Designing a minibinder against a thioredoxin family protein

A protein surface that mixes charged and nonpolar groups poses a chemical problem: a binder must cover the nonpolar parts without stranding the charges away from water. The site considered here, on a thioredoxin family protein from Candidatus Melainabacteria bacterium, was such a surface, with lysines and arginines close to proline, leucine, isoleucine and tyrosine. The binder was a helical miniprotein of 64 residues.

Target sequence: MQSIDPVEFEQIVTKTKNSKLIILDIYHDRCESCKQIEPVMEELKNDLSGNPNISFLKYDLSNPLTIYKSRKIAKELDLENLYKAQRYSGVVLFIDNNSKQVIDTLIAEYDITRYRKVIEERFKNLNS

Starting binder sequence: NRRRFIAAIAAEIYRAIQRGDKEELERLFDEILDYLYYYDDDDDDDVFILFYLLYIIHYFLQHQ

In silico complex, binder last:
Amino acid sequence: MQSIDPVEFEQIVTKTKNSKLIILDIYHDRCESCKQIEPVMEELKNDLSGNPNISFLKYDLSNPLTIYKSRKIAKELDLENLYKAQRYSGVVLFIDNNSKQVIDTLIAEYDITRYRKVIEERFKNLNS
Amino acid sequence: NRRRFIAAIAAEIYRAIQRGDKEELERLFDEILDYLYYYDDDDDDDVFILFYLLYIIHYFLQHQ
Repeated sequence: MQSIDPVEFEQIVTKTKNSKLIILDIYHDRCESCKQIEPVMEELKNDLSGNPNISFLKYDLSNPLTIYKSRKIAKELDLENLYKAQRYSGVVLFIDNNSKQVIDTLIAEYDITRYRKVIEERFKNLNS
Repeated sequence: NRRRFIAAIAAEIYRAIQRGDKEELERLFDEILDYLYYYDDDDDDDVFILFYLLYIIHYFLQHQ
């Protein structure tokens, strides 16, 4: 059985554990909204790559293997219960890494300025 | 005992499919994932069987 790449796994887990805000992309490969969100997520990742306090995760619902791989990462990050509750793709969750609570949600949102506004607003409310 | 877990959960899946019990199938899917997480890949045959069961559940949930 092919498992997740151990190097990639540790990189994702370490980056996320050190962050304050988690941006979680709930994805499915048959989801039209997901295809439209993809370029927005890539631009945000590029823009925020130098910020250690913001991390990006993908919960890939496409098939049992992608679900399993996503759940292994979630388990290491104390996000397993949050992942188990998710039914719908095309959704981006904003999570306070300290409390593991969802503090904002964007549904089928394609305007990157809306994402930047949420990030700016929610990040300033997070204390160290 | 892994063989007992696999046999029991396969029977539960069969019964849930027969009843069209979508919520039970979702619970069984999560149960198999939890089992796979706690046991490292130390037995390729058992891991294959568990993934096969996951794909069966996934198929029924996608086609209901």

All structures were predicted, and every outcome was computed from their interfaces rather than measured.

At the start, the binder's second helix ran past target Ile67, Tyr68, Arg71, Lys72, Lys75, Lys84 and Arg87, while its third helix faced target Met1, Pro64, Leu65 and Tyr68. Each round edited the best design so far, called the parent, and was compared with it. Edits always refer to binder residues.

Round 1. Glu26Gln, Leu33Tyr and Tyr37Gln, all in the second helix, greatly reduced predicted binding. Gln26 still touched target Arg87 but could not form the salt bridge that glutamate had made. Tyr33 kept leucine's contacts and added target Ile67 and a hydrogen bond to the Pro64 backbone, while Gln37 gave up target Lys72 and Glu76, retaining only Lys75. The loss could not be assigned to any one edit, and the parent was kept.

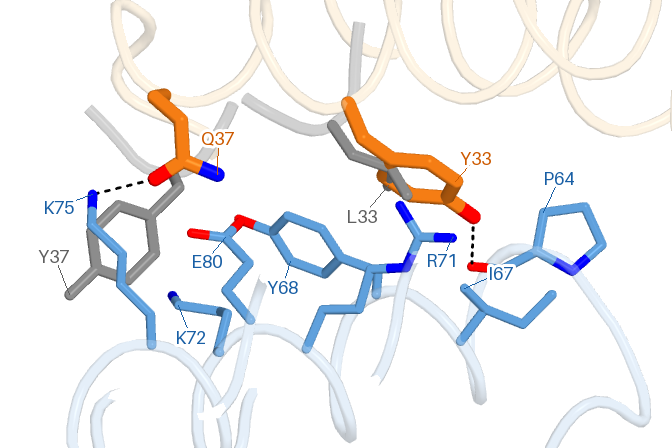
Leu33Tyr and Tyr37Gln near target Tyr68, Arg71 and Lys75, with old side chains in gray, new ones in orange and target residues in blue. Only one of the repeated predictions is pictured each time, with dashes for its possible hydrogen bonds; the description keeps to bonds found in a majority of the models.

Round 2. Phe51His, in the third helix, was predicted to be severely damaging. The phenylalanine had rested against target Met1, Leu65 and Tyr68, whereas the variant could not be placed reliably on the target. A smaller, more polar ring probably suited this nonpolar patch poorly, and Phe51 stayed.

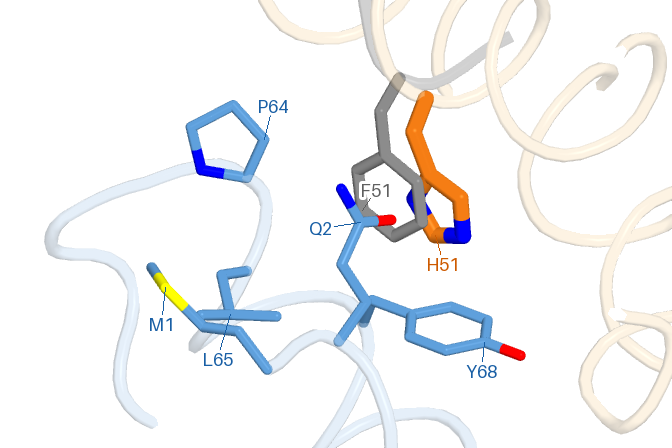
Phe51His with target Met1, Pro64, Leu65 and Tyr68.

Round 3. With Tyr37Ile, predicted binding was improved. Tyrosine had lain along target Lys72 and Lys75 and hydrogen-bonded to Glu76; isoleucine instead met Tyr68, Arg71 and Lys75. Lysine and arginine have hydrocarbon stems beneath their charged tips, and a compact nonpolar side chain plausibly fitted well between these and the tyrosine ring. Binder His58 also gained a hydrogen bond to the target Ser62 backbone, although Val47 and Phe51 left target Met1. This variant became the parent.

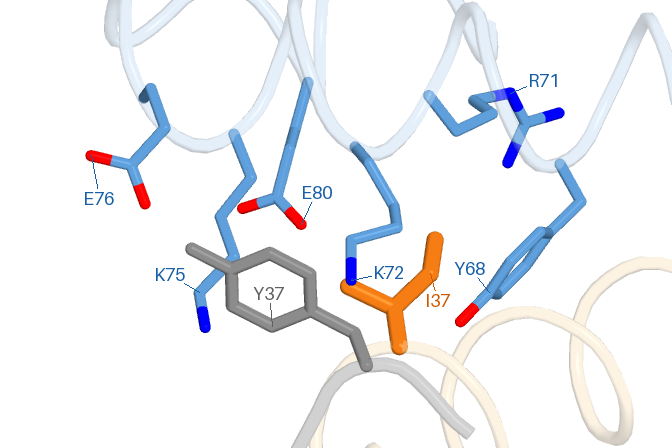
Tyr37Ile among target Tyr68, Arg71, Lys72, Lys75 and Glu76.

Round 4. The predicted effect of Phe29Trp, Leu36His and Phe51Tyr was strongly negative. The binder adopted a different pose. Position 29 moved from target Pro64 and Ile67 to Lys84, Gln86 and Arg87, position 36 left Tyr68 and only grazed Arg71, and Tyr51 lost Leu65 while picking up Pro64, Ile67 and Arg71. Larger or more polar groups may have been incompatible with the original fit. None was retained.

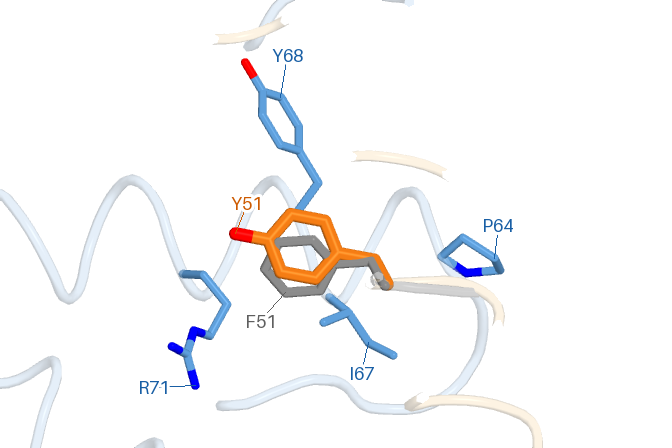
Phe51Tyr with target Pro64, Ile67, Tyr68 and Arg71, the old binder laid onto the new pose.

Round 5. Ile37Glu, Asp40Gln and Leu54Met reduced predicted binding and were discarded. Glu37 kept target Lys75 but lost Tyr68 and Arg71, and brought its negative charge close to Glu80. Loop residue 40 remained marginal to the interface, and Met54 touched target Pro64 as leucine had. Position 37 was thus the likeliest source of the loss, though it was not tested alone.

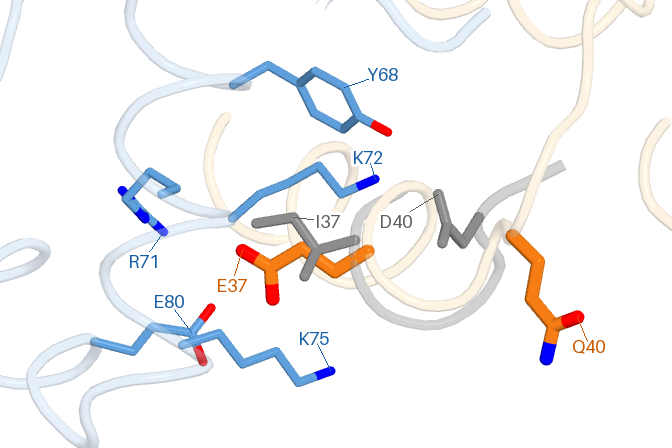
Ile37Glu and Asp40Gln near target Tyr68, Lys72, Lys75 and Glu80.

Round 6. Ile49Leu left predicted binding essentially unchanged. Neither isomer made a persistent contact with the target from this third-helix position, so the parent stood.

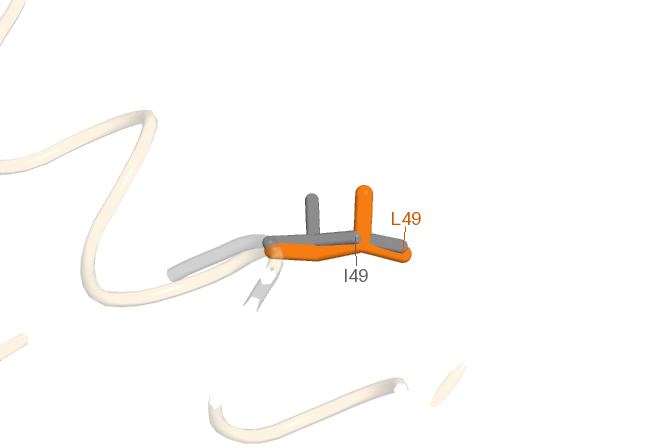
Ile49Leu, with no target residue near enough to be drawn.

Round 7. Asp42Glu was predicted to be tolerated. The longer acid brushed target Met1, which aspartate had not consistently reached, but this glancing contact from the loop brought no evident benefit and was not carried forward.

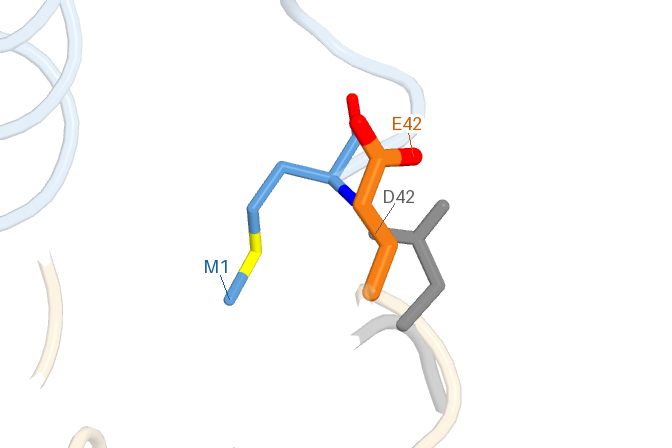
Asp42Glu beside target Met1.

Round 8. Leu36Pro, Ile37Thr and Tyr55Arg had a strongly negative predicted effect. The original residues had covered target Tyr68, Arg71, Lys75 and Pro64, but the variant had no dependable placement. Proline disrupts helices, threonine offers less nonpolar surface than isoleucine, and arginine added positive charge opposite a basic site. Any of these could have contributed, and all were dropped.

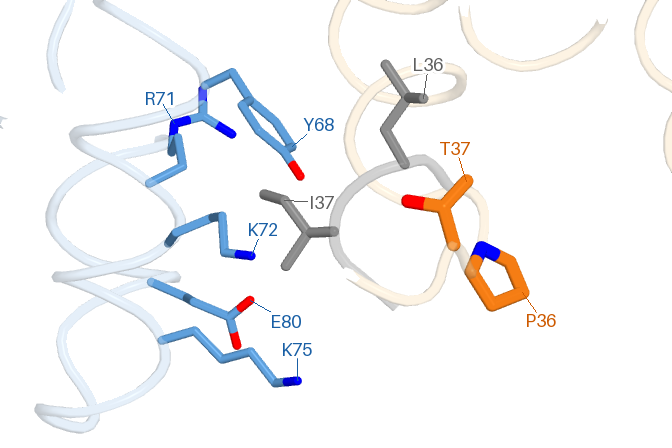
Ile37Thr and Leu36Pro near target Tyr68, Arg71 and Lys75, the variant laid onto the earlier design's pose.

Round 9. Leu54Glu sharply reduced predicted binding. Both side chains touched target Pro64 from the third helix, and the variant even gained a hydrogen bond from binder Gln62 to target Arg30. The likely cost was that of holding a carboxylate against a proline ring, which could not replace the water it displaced. The parent kept Leu54.

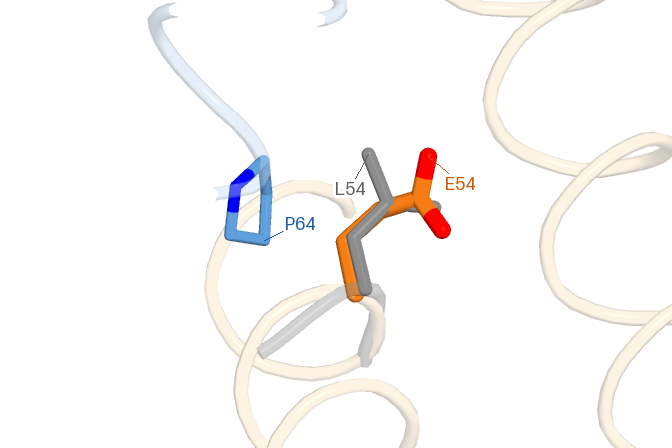
Leu54Glu against target Pro64.

Round 10. Glu26Tyr, Tyr38Glu and Tyr55Phe together were predicted to be advantageous. Tyr26 lay against target Arg87, which Glu26 had only grazed in this parent. Glu38 exchanged a hydrogen bond to target Glu80 for a salt bridge with Lys75, and Phe55 extended its contact from Pro64 to Asn63 and Leu65. Elsewhere, binder Glu23 paired with target Arg87, Asp30 met Lys84, and Gln62 hydrogen-bonded to His28. The individual contributions were unresolved, and all three edits entered the new parent.

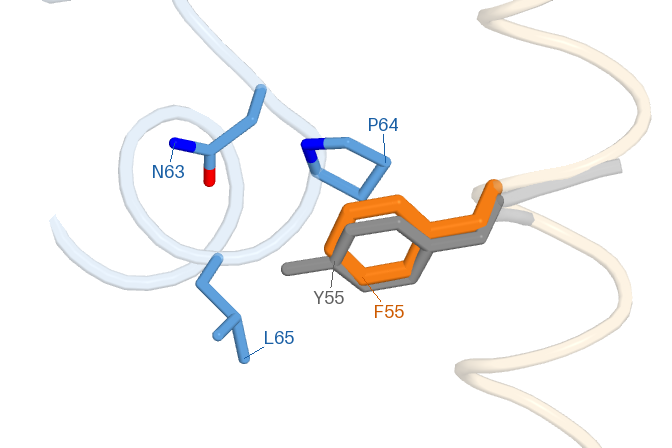
Tyr55Phe with target Asn63, Pro64 and Leu65.

Round 11. Predicted binding was reduced by Tyr26Leu, Glu38Tyr and Phe48Lys. Leu26 scarcely reached target Arg87, Tyr38 forfeited the salt bridge to Lys75, and position 48 remained clear of the target. The links from binder Glu23 to Arg87 and from Asp30 to Lys84 also disappeared. A looser hold on these basic residues may have explained the result, and the edits were rejected.

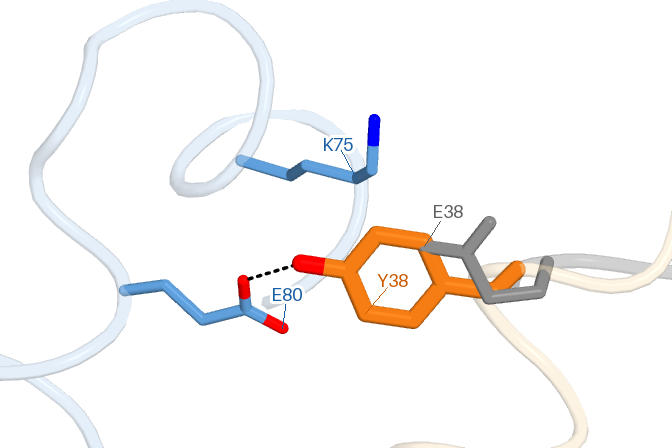
Glu38Tyr near target Lys75 and Glu80.

Round 12. Phe29Leu, Leu33Val and Phe55Tyr were predicted to be tolerated, with no net gain. Leu29 withdrew from target Pro64 and Ile67, Val33 kept Arg71 but lost Tyr68, and Tyr55 touched only Pro64. A new contact between binder Phe51 and Pro64 may have compensated, or the lost contacts may have mattered little. The parent remained in place.

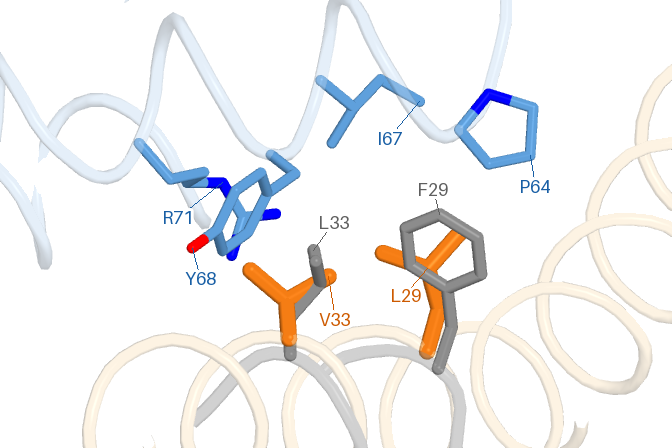
Leu33Val and Phe29Leu near target Pro64, Ile67, Tyr68 and Arg71.

Round 13. Phe29Tyr, Leu36Ser and Phe51Tyr, each introducing a hydroxyl, were predicted to be highly damaging. Tyr29 kept target Ile67 but lost Pro64, Ser36 offered Tyr68 a much smaller side chain, and Tyr51 kept Leu65 but lost Tyr68. Binder Phe55 also lost target Leu65. As in round 4, the result suggested that this face needed to stay nonpolar, without singling out a position. The variant was set aside.

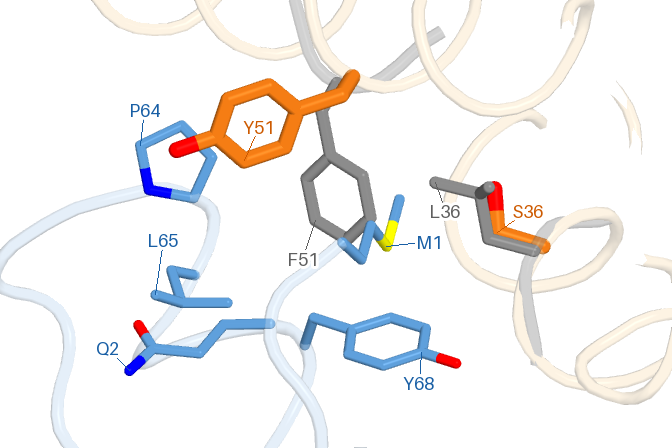
Phe51Tyr and Leu36Ser with target Met1, Pro64, Leu65 and Tyr68.

Round 14. After Asp41Glu, predicted binding was about the same. This loop edit preserved the charge and removed only a faint contact with target Met1. It was not adopted.

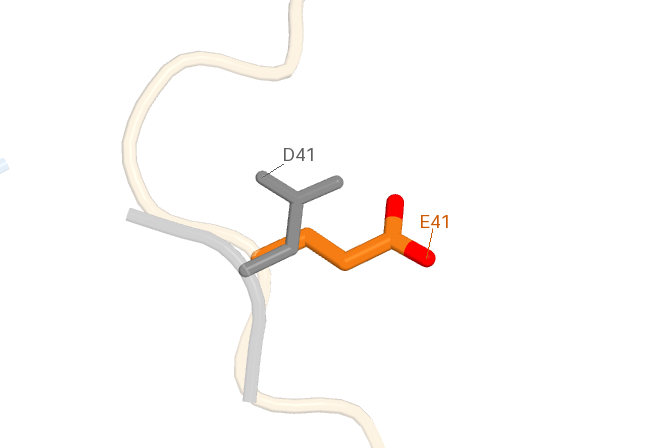
Asp41Glu, with no target residue within drawing range.

Round 15. The predicted effect of Tyr26Ile, Tyr35Val and Ile37Asp was negative. Ile26 still touched target Arg87, and position 35 stayed out of the interface. Asp37 formed salt bridges with target Lys72 and Lys75, but lost Tyr68 and Arg71 and approached the like charge of Glu80. As in round 5, an acid seemed a poor substitute for isoleucine, although losing the ring at position 26 could also have mattered. The parent was retained.

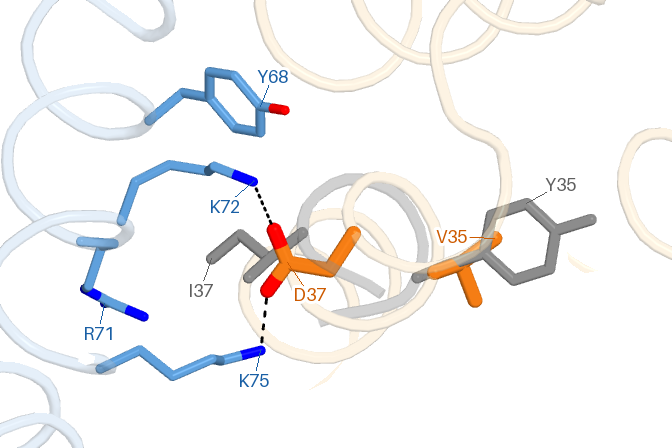
Ile37Asp and Tyr35Val, shown with target Tyr68, Arg71, Lys72 and Lys75.

Round 16. Asp30Asn, Glu38Gln and Leu54Ala left predicted binding largely unchanged. Asn30 replaced a salt bridge to target Arg71 with a hydrogen bond, Gln38 lost the pairing with Lys75, and Ala54 still reached Pro64. Neither salt bridge therefore appeared essential. Alanine's acceptability also suggested that the trouble with Glu54 had been its charge, since leucine's bulk was dispensable here. The parent did not change.

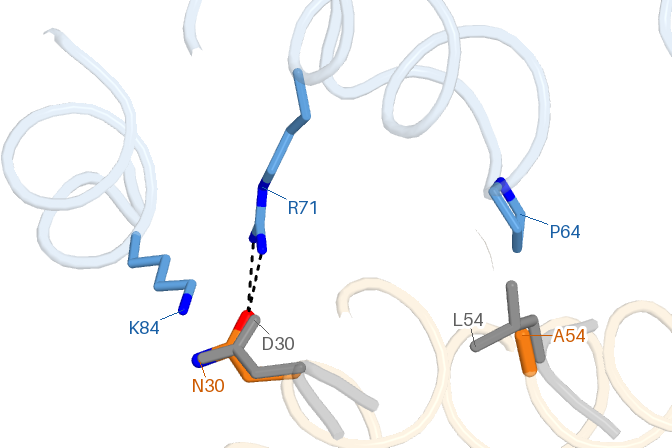
Asp30Asn and Leu54Ala with target Pro64, Arg71 and Lys84.

Round 17. Asp42Phe had a neutral predicted effect and was not kept. In this parent, Asp42 touched target Met1 and shared a backbone hydrogen bond with it. Phenylalanine lost both interactions, and binder Asp40 lost its salt bridge to target Lys72, implying that these loop contacts contributed little.

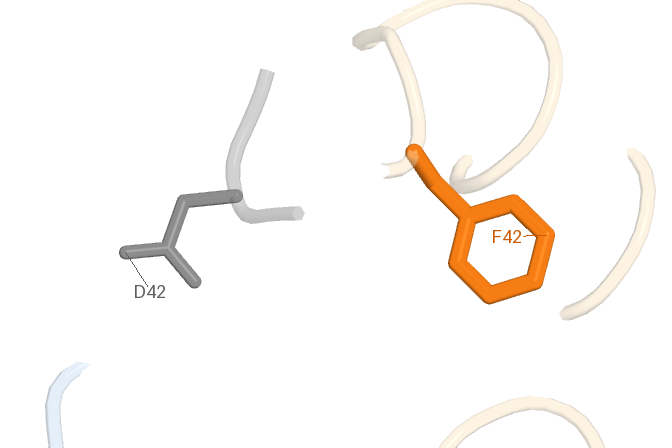
Asp42Phe, the old binder laid onto the new pose, with no target residue near enough to show.

Round 18. Tyr26Gln was predicted to be damaging. Glutamine still touched target Arg87, but binder Glu23 lost its salt bridge to that arginine and Asp30 lost target Lys84, as in round 11. This single edit showed the value of Tyr26, which was kept. Its ring may have supported the flat guanidinium group of Arg87 and steadied the neighboring contacts.

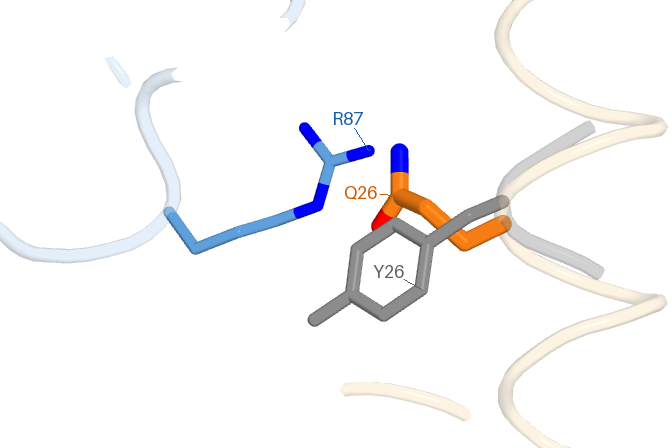
Tyr26Gln beside target Arg87.

Round 19. With Phe29Leu, Leu54Ala and His58Tyr, the predicted effect was positive. Leu29 no longer engaged the target, and Ala54 stayed against Pro64. In the third helix, His58 had touched target Asn63 and Pro64 and hydrogen-bonded to the Ser62 backbone; the larger Tyr58 bonded to the Leu61 backbone instead and added nonpolar contact with Leu61 and Ile67. Because the other two edits had appeared in neutral rounds, Tyr58 was the probable source of the gain, though it was never isolated. All three were carried forward.

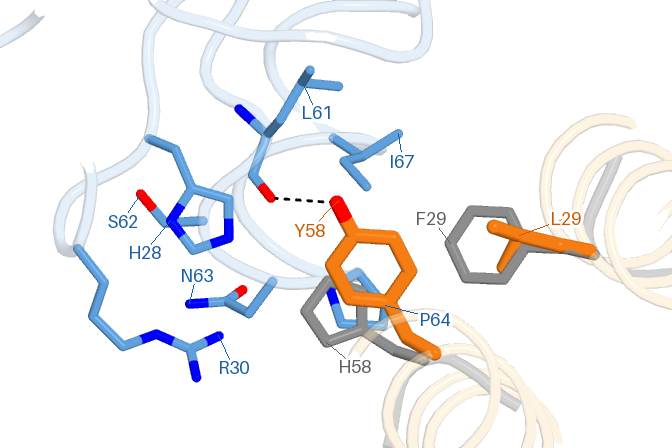
His58Tyr and Phe29Leu near target Leu61, Ser62, Asn63, Pro64 and Ile67.

The design from round 19 was the best overall, with a confidently modelled interface and predicted binding far better than that of the starting design. It carried Glu26Tyr, Phe29Leu, Tyr37Ile, Tyr38Glu, Leu54Ala, Tyr55Phe and His58Tyr.

Final binder sequence: NRRRFIAAIAAEIYRAIQRGDKEELYRLLDEILDYLIEYDDDDDDDVFILFYLAFIIYYFLQHQ

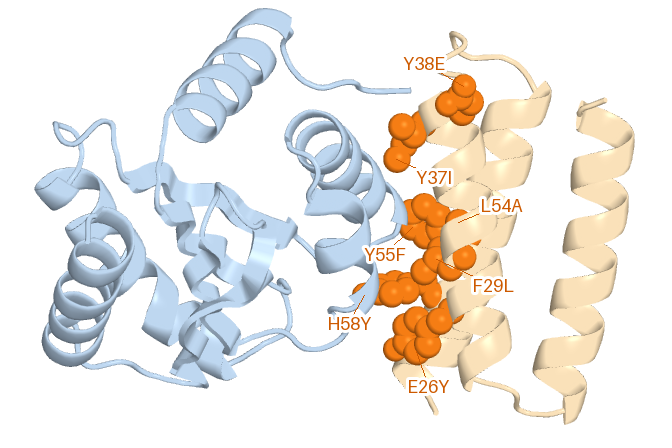
The final complex, with the target in pale blue, the binder in pale orange and side chains that differ from the start as orange spheres.

For this target, the predictions favored a nonpolar center bordered by aromatic and acidic groups. The clearest preferences were for phenylalanine at binder position 51, against target Leu65 and Tyr68; isoleucine at 37, against Tyr68 and the stems of nearby basic residues; tyrosine at 26, against Arg87; and a nonpolar residue, even one as small as alanine, at 54 over Pro64. Combined edits gave less direct support to leucine at 36 beside target Tyr68 and to tyrosine at 58, reaching Leu61 and Ile67. Positions 29 and 33 accepted smaller nonpolar residues, and 55 accepted phenylalanine or tyrosine.

Binder Glu23, Asp30, Asp34 and Glu38 paired with target Arg87, Arg71, Lys84 and Lys75, respectively, although the charges at 30 and 38 appeared replaceable. Edits at 41, 42 and 49 made little difference. The predictions argued against histidine at 51 and an acid at 54 and, from combined edits, against tyrosine at 51, polar residues or proline at 36, and acids at 37, even when these made new salt bridges.